The target is ribosomal RNA large subunit methyltransferase H from Christiangramia forsetii, or possibly one domain of it. The site combines greasy helical surfaces with loops rich in polar and charged residues, and a 68-residue minibinder lays two helices across it.

Target sequence: MTIKLVCIGKTDKKELEALIKIYSDRLQHYIKFEFEIIPDLKKTKNLDENQQKSKEGELILSGVQNSDFVVLLDENGKQFSSESFSEYIQKRMNTGLKRLIFVIGGPYGFSEEVYKRADSKISLSKMTFSHQMVRLFFTEQLYRAFTILKNEPYHHR

Starting binder: MSELEREIIALKIRLPQLNHELIELLDSKNPDLEQLADVVEEFMDVRDELVEKEEELEEAEAASGSHQ

Modelled complex:
């Protein structure tokens, strides 16, 4: 199974990028992990929120195949402990799924078309984070889930 | 309020503090990646504890039959 994280827009700070890379590099020992950045839309000052969400959604969905399991990182999604998230990941692997795709939206969230395509929604926290910080916390959570599945000492601190 | 409810409130206060610390470290002159990783990992530990305690509270409320 391949796990893919899809984000909109570049990572703002190189230290944040470096920190995400630490966890994504560790993930490669457990599973094929891909991190895709969809470039920011040009000339967005001429778009309202719904128009921007719709154009972003078209770009997100253009990379999605019918067989993909698509999970949105959404504040209204199901919240997981690290242990229950590890079980969620294990369940997806046990089904013979080829690609598990997690999506972080742009600043205005997701279009209706993206919500209609999605198979599931998860939430990292009831707190509101910038889409930049969500990238970091999700990548660490995914790495932590694999250390739990492999019974490796990581989150004991 | 119960001890469990007090613990949940404390964790809900701690999470924004850790997020703010992380942002301050990222904005600092010479961010230390090891220190940054430590703060991220503490944030996720506290987050896990909060999720688990909120589930515990839901179970306790269902068991008490407070809506009987």
């Amino acid at each position: 199974m391949t796990i893919k994280l899809v984000c909109i827009g570049k990572t703002d700070k190189k230290e944040l990028e470096a920190l995400i890379k630490i966890y994504s590099d560790r993930l490669q020992h457990y599973i094929k992990f891909e991190f895709e950045i969809i470039p920011d839309l040009k000339k967005t000052k001429n778009l309202d929120e719904n128009q921007q969400k719709s154009k972003e959604g078209e770009l997100i969905l253009s990379g999605v195949q019918n067989s993909d399991f698509v999970v949105l990182l959404d504040e209204n999604g199901k919240q997981f402990s690290s242990e229950s998230f590890s079980e969620y990941i294990q369940k997806r692997m046990n089904t013979g799924l080829k690609r598990l795709i997690f999506v972080i939206g742009g600043p205005y969230g997701f279009s209706e078309e993206v919500y209609k395509r999605a198979d599931s929604k998860i939430s990292l926290s009831k707190m509101t984070f910038s889409h930049q910080m969500v990238r970091l916390f999700f990548t660490e959570q995914l790495y932590r889930a694999f250390t739990i599945l492999k019974n490796e000492p990581y989150h004991h601190r | 309020m119960s001890e469990l409810e007090r613990e949940i409130i404390a964790l809900k206060i701690r999470l924004p503090q850790l997020n703010h610390e992380l942002i301050e470290l990222l904005d600092s002159k010479n961010p230390d990646l090891e220190q940054l990783a430590d703060v991220v990992e503490e944030f996720m530990d506290v987050r896990d504890e909060l999720v688990e305690k909120e589930e515990e509270l839901e179970e306790a409320e269902a068991a008490s039959g407070s809506h009987q």

Every structure and outcome here is computed, and none is backed by experiment. Substitutions are always in the binder, and each round is built on and compared with the running best.

## Round 1

On binder helix 2, Ala37 grazes target Leu19 and Tyr23, while Glu41 hydrogen-bonds to target Tyr23 and Tyr154. Will A37L/E41F keep, gain or lose binding?

Prediction: Likely to gain slightly. This becomes the running best.

Leu37 rests against target Leu19, Ile22 and Tyr23, and Phe41 against target Arg144, Tyr154 and His156. Added packing may outweigh the lost hydrogen bonds, though neither substitution can be credited alone.

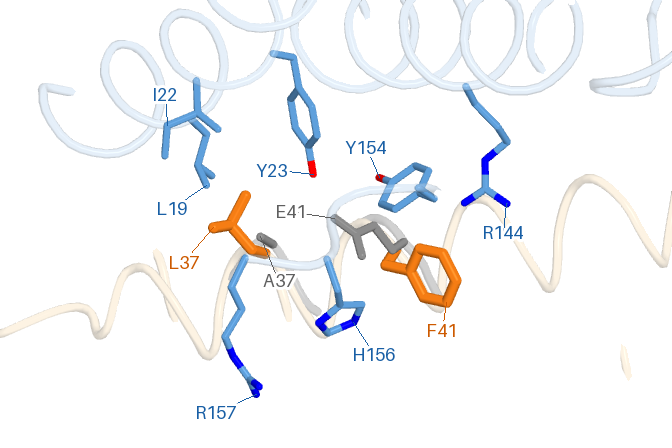
A37L/E41F near target Leu19, Ile22, Tyr23 and Tyr154, with old side chains gray, new ones orange and target residues blue. Here and below, any dashes link polar atoms that lie close in one sampled model; the discussion ignores those that don't recur across predictions.

## Round 2

Binder Asp27, on helix 1, forms a salt bridge with target Lys13, and Phe41 leans on target Arg144, Tyr154 and His156. What does D27N/F41A do to the interaction?

Prediction: Nothing notable; the running best stays.

Asn27 hydrogen-bonds to target Lys13. Ala41 still touches target Tyr154 and keeps the backbone hydrogen bond to Arg144, suggesting that the ring is dispensable.

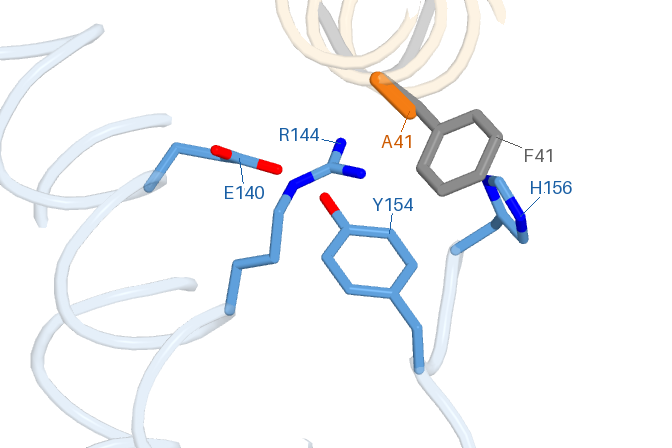
F41A beside target Arg144, Tyr154 and His156.

## Round 3

Binder Pro16 touches target Met127, Leu22 covers target Met133 and Phe137, and Asp38 skims target Arg157. Is the effect of P16I/L22T/D38N on affinity positive, negative or null?

Prediction: Negative. The variant is dropped.

Ile16 and Asn38 make only glancing contacts, and Thr22 loses target Phe137. A small polar residue probably suits that greasy patch poorly, although the other substitutions may contribute.

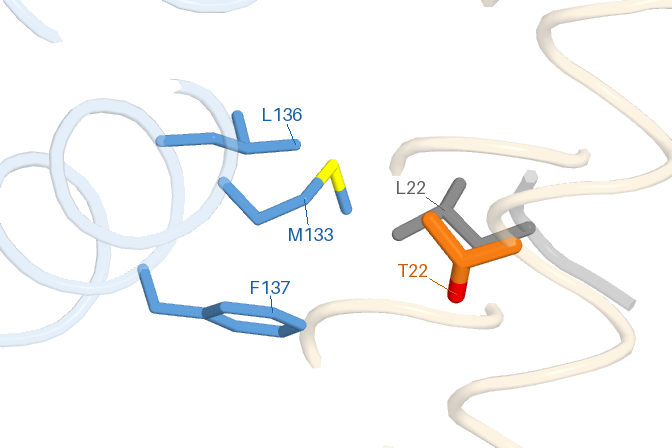
L22T beside target Met133, Leu136 and Phe137.

## Round 4

Binder Pro16 meets target Met127, Leu36 meets target Leu19, and Phe41 lies against the target's Tyr154 region. Is P16A/L36K/F41P affinity-enhancing or affinity-reducing?

Prediction: Expected to be reducing, so it is set aside.

Ala16 hardly reaches the target, Pro41 keeps only its backbone bond, and Lys36 lies on target Leu19. A charge against that hydrophobic side chain is one plausible cost.

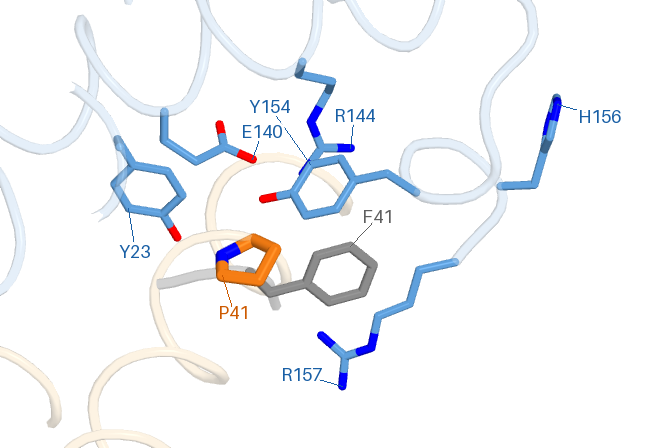
F41P near target Arg144, Tyr154 and His156.

## Round 5

Pro31, in the binder's loop, touches target Glu15. Binder Met44 nestles among target Phe137, Glu140 and Gln141, and Val51 meets target Gln79, Phe80 and Ser81. How does P31K/M44Y/V51Q affect the thermodynamic favorability of binding?

Prediction: It goes down sharply. The running best stands.

The binder cannot be placed reliably, so no new contacts explain the result. One guess is that tyrosine is too bulky and rigid for methionine's niche.

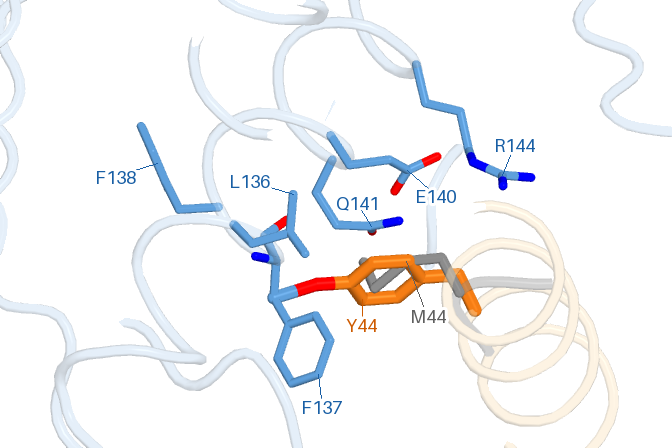
M44Y with target Phe137, Glu140 and Gln141.

## Round 6

Binder Leu26 touches target Glu15, Leu16 and Met133, Met44 occupies its niche by target Phe137, and Glu52 meets target Ser81. Should L26E/M44Q/E52Q keep, gain or lose binding?

Prediction: Likely to lose a great deal. It is discarded.

Glu26 gains hydrogen bonds to target Lys13 and Ser130, and Gln44 to target Glu140 and Gln141. Gln52 scarcely makes contact, and binder Asp27 loses its salt bridge. The new bonds probably fail to repay the cost of stripping water from polar groups.

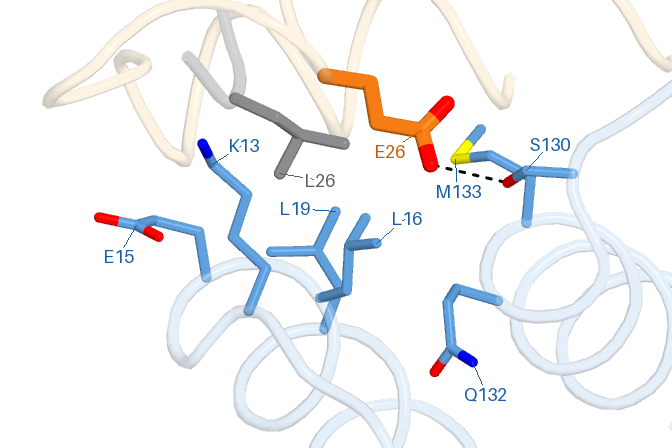
L26E among target Lys13, Leu16, Ser130 and Met133.

## Round 7

On binder helix 1, Pro16 touches target Met127 and Asn19 touches target Phe129; the binder's loop residue Asn30 has no lasting partner. What does P16A/N19Y/N30K do to the interaction?

Prediction: It tightens the interaction, and all three substitutions carry forward.

Tyr19 spreads across target Met127, Phe129, Met133 and Phe137 and hydrogen-bonds to the Ser130 backbone. With Ala16 and Lys30 making little or no contact, the ring is the likeliest cause, though it is not tested alone.

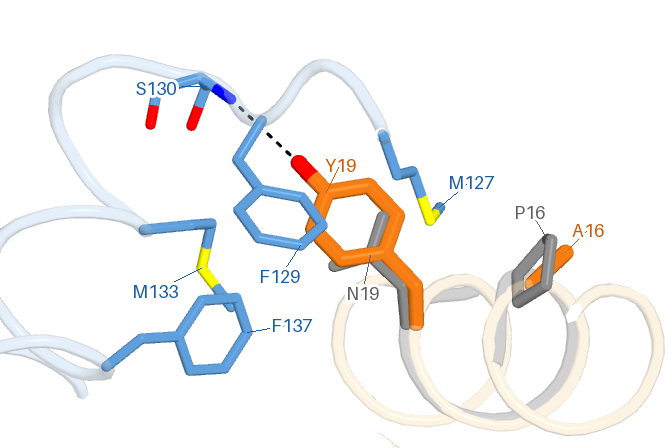
P16A/N19Y beside target Met127, Phe129, Ser130, Met133 and Phe137.

## Round 8

Binder Leu15 rests on target Met127, Leu36 on target Leu19, and Phe43 on target Phe129 and Phe137. Is the effect of L15M/L36M/F43L on affinity positive, negative or null?

Prediction: Null. Nothing carries forward.

Leu43 loses target Phe129, Met15 picks it up, and Met36 keeps target Leu19. These hydrophobic exchanges seem to balance.

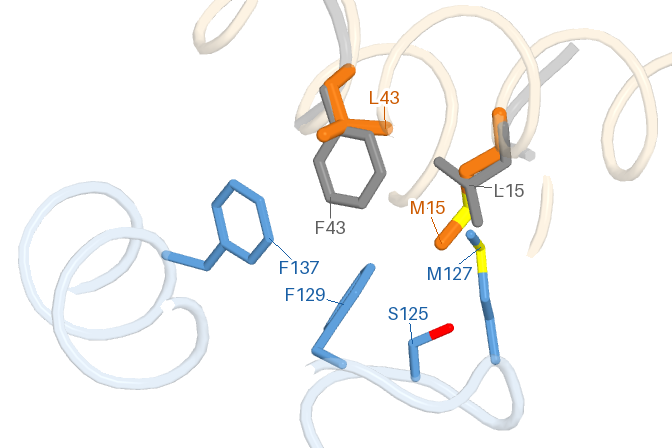
L15M/F43L near target Met127, Phe129 and Phe137.

## Round 9

Binder Pro31 meets target Glu15, Leu36 meets target Leu19, and Phe41 meets target Arg144, Tyr154 and His156. Would P31A/L36A/F41E enhance or reduce affinity?

Prediction: Expected to do neither. The running best remains.

Ala31 makes little contact, but Ala36 still reaches target Leu19, and Glu41 hydrogen-bonds to target His156. Neither helical position appears to need a large hydrophobic group.

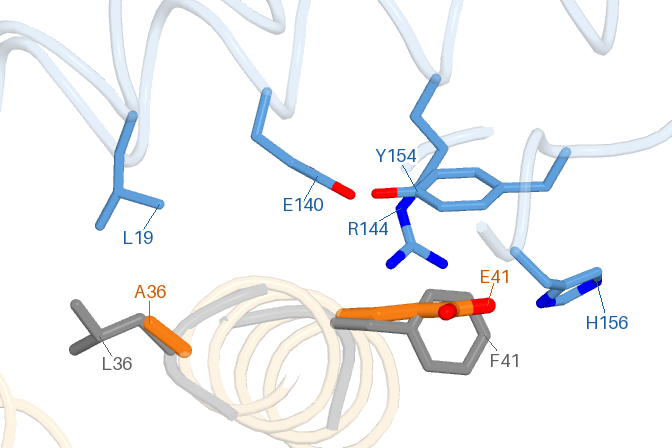
L36A/F41E with target Leu19, Tyr154 and His156.

## Round 10

Binder Phe41 lies by target Tyr154, Arg47 hydrogen-bonds to the backbone of target Phe80 and Leu124, and binder Glu58 has no stable contact. Does F41Y/R47L/E58Y keep, gain or lose binding?

Prediction: Likely to keep it, without replacing the running best.

Tyr41 retains target Tyr154 and His156, Leu47 gives up arginine's hydrogen bonds, and Tyr58 finds no partner. Those bonds may offer little advantage over bonds to water.

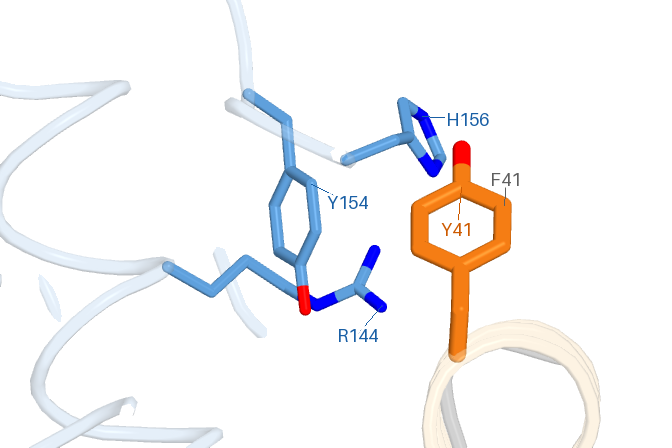
F41Y beside target Arg144, Tyr154 and His156.

## Round 11

Binder Leu22 covers target Met133 and Phe137, Leu33 covers target Leu19 and Ile22, and Phe41 adjoins target Tyr154. What does L22I/L33M/F41I do to the interaction?

Prediction: Nothing notable; the interaction holds, as does the running best.

Ile22 keeps target Phe137, Met33 meets target Glu15 and Leu19, and Ile41 touches target Tyr154 and His156. Preserving hydrophobic character may be enough here.

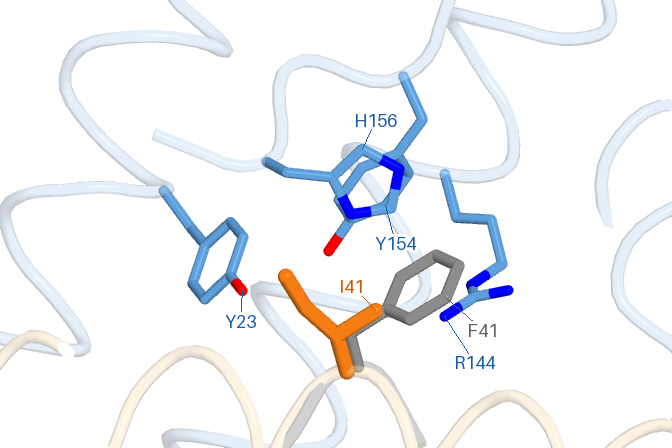
F41I near target Tyr23, Tyr154 and His156.

## Round 12

Binder Leu15 touches target Met127, Val40 sits against target Tyr23 and Glu140, and Glu52 brushes target Ser81. Is the effect of L15M/V40T/E52R on affinity positive, negative or null?

Prediction: Slightly positive. This is the new running best.

Thr40 adds target Leu136, while Met15 and Arg52 keep their predecessors' contacts. Threonine, shaped like valine, may suit these partly polar surroundings, but its contribution is not isolated.

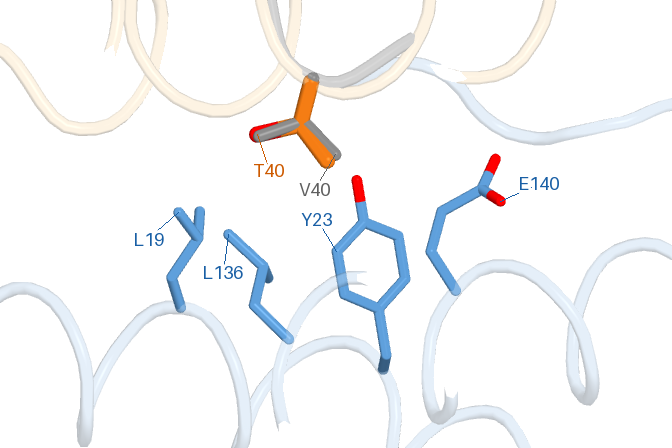
V40T among target Tyr23, Leu136 and Glu140.

## Round 13

Binder Lys12, on helix 1, has no regular partner, Leu33 meets target Leu19 and Ile22, and Phe41 meets target Arg144, Tyr154 and His156. Is K12R/L33E/F41P affinity-enhancing or affinity-reducing?

Prediction: Expected to be neither. It is not retained.

Arg12 approaches the similarly charged target Lys126, Glu33 keeps target Ile22, and Pro41 touches target Tyr154 and His156. The contacts do not explain this tolerance, but proline alone now seems an unlikely explanation for round 4.

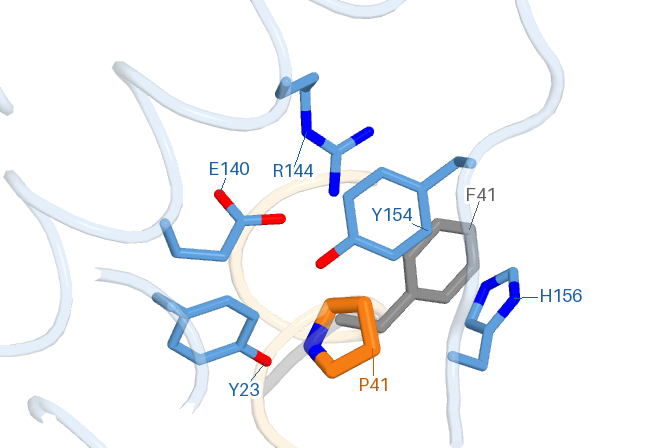
F41P with target Arg144, Tyr154 and His156.

## Round 14

Binder Leu36 contacts target Leu19, Phe41 the target's Tyr154 region, and Phe43 target Phe129 and Phe137. How does L36I/F41I/F43M affect the favorability of binding?

Prediction: It is essentially unaffected. The running best stays.

Ile36 and Met43 keep the same partners, while Ile41 loses target Arg144. Similar greasy coverage probably preserves the fit.

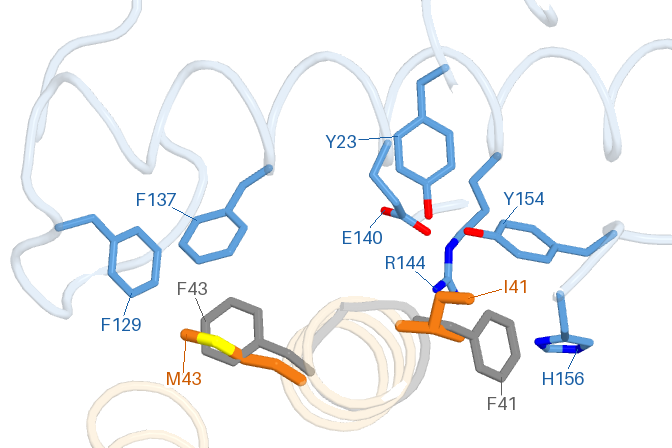
F41I/F43M near target Phe129, Phe137, Tyr154 and His156.

## Round 15

On binder helix 2, Glu34 forms a salt bridge with target Arg157, Asp45 forms another with target Arg144, and Asp48 hydrogen-bonds to the backbone and side chain of target Ser82. Will E34W/D45E/D48L keep, gain or lose binding?

Prediction: Likely to lose binding. It is dropped.

Glu45 preserves its bridge, but Trp34 merely rests on target Arg157, and Leu48 on target Ser81 and Ser82. Packing apparently cannot replace the lost polar interactions.

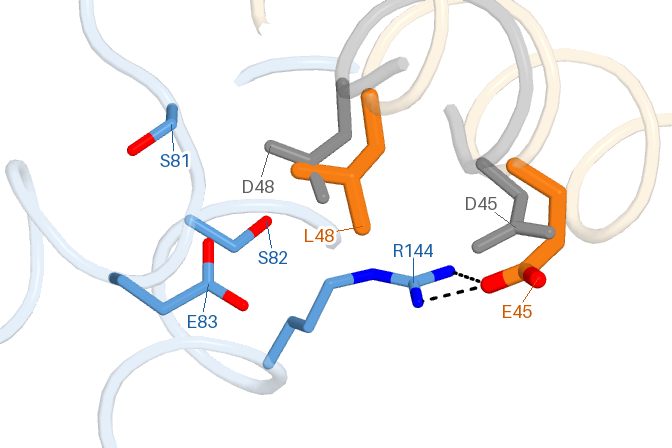
D45E/D48L beside target Ser81, Ser82 and Arg144.

## What the target wants

The overall best comes from round 12. It carries L15M/P16A/N19Y/N30K/A37L/V40T/E41F/E52R, and its confidently modelled interface is predicted to be far better than the starting one.

Final binder: MSELEREIIALKIRMAQLYHELIELLDSKKPDLEQLLDVTFEFMDVRDELVRKEEELEEAEAASGSHQ

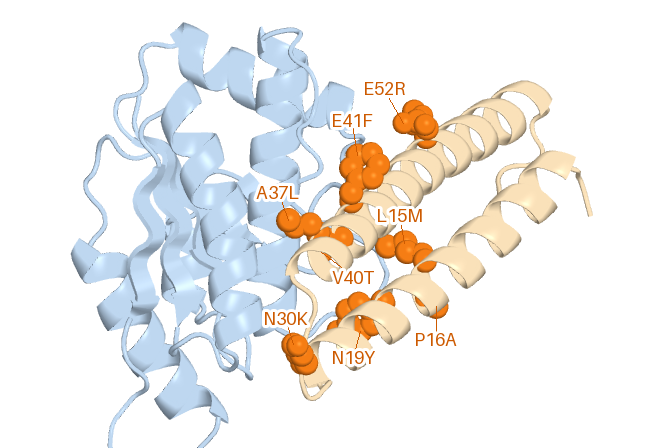
The final complex, with the target pale blue, the binder pale orange and side chains that differ from the start as orange spheres.

The predictions favor hydrophobic coverage of target Met127, Phe129, Met133 and Phe137, supplied by binder Tyr19, Leu26 and Met44, with nonpolar side chains at positions 15, 22 and 43. More tentatively, they favor binder Leu37 and Thr40 beside target Tyr23. Around this core, they favor keeping binder acids at 34, 45 and 48, facing target Arg157, Arg144 and Ser82. Binder position 41 accepts many side chains, and 36 accepts several nonpolar sizes.

The predictions lean against polar replacements at binder positions 22, 26 and 44, lysine at 36, a bulky ring at 44, and greasy replacements at 34 and 48. Each warning is an inference, because these substitutions all arrive alongside others.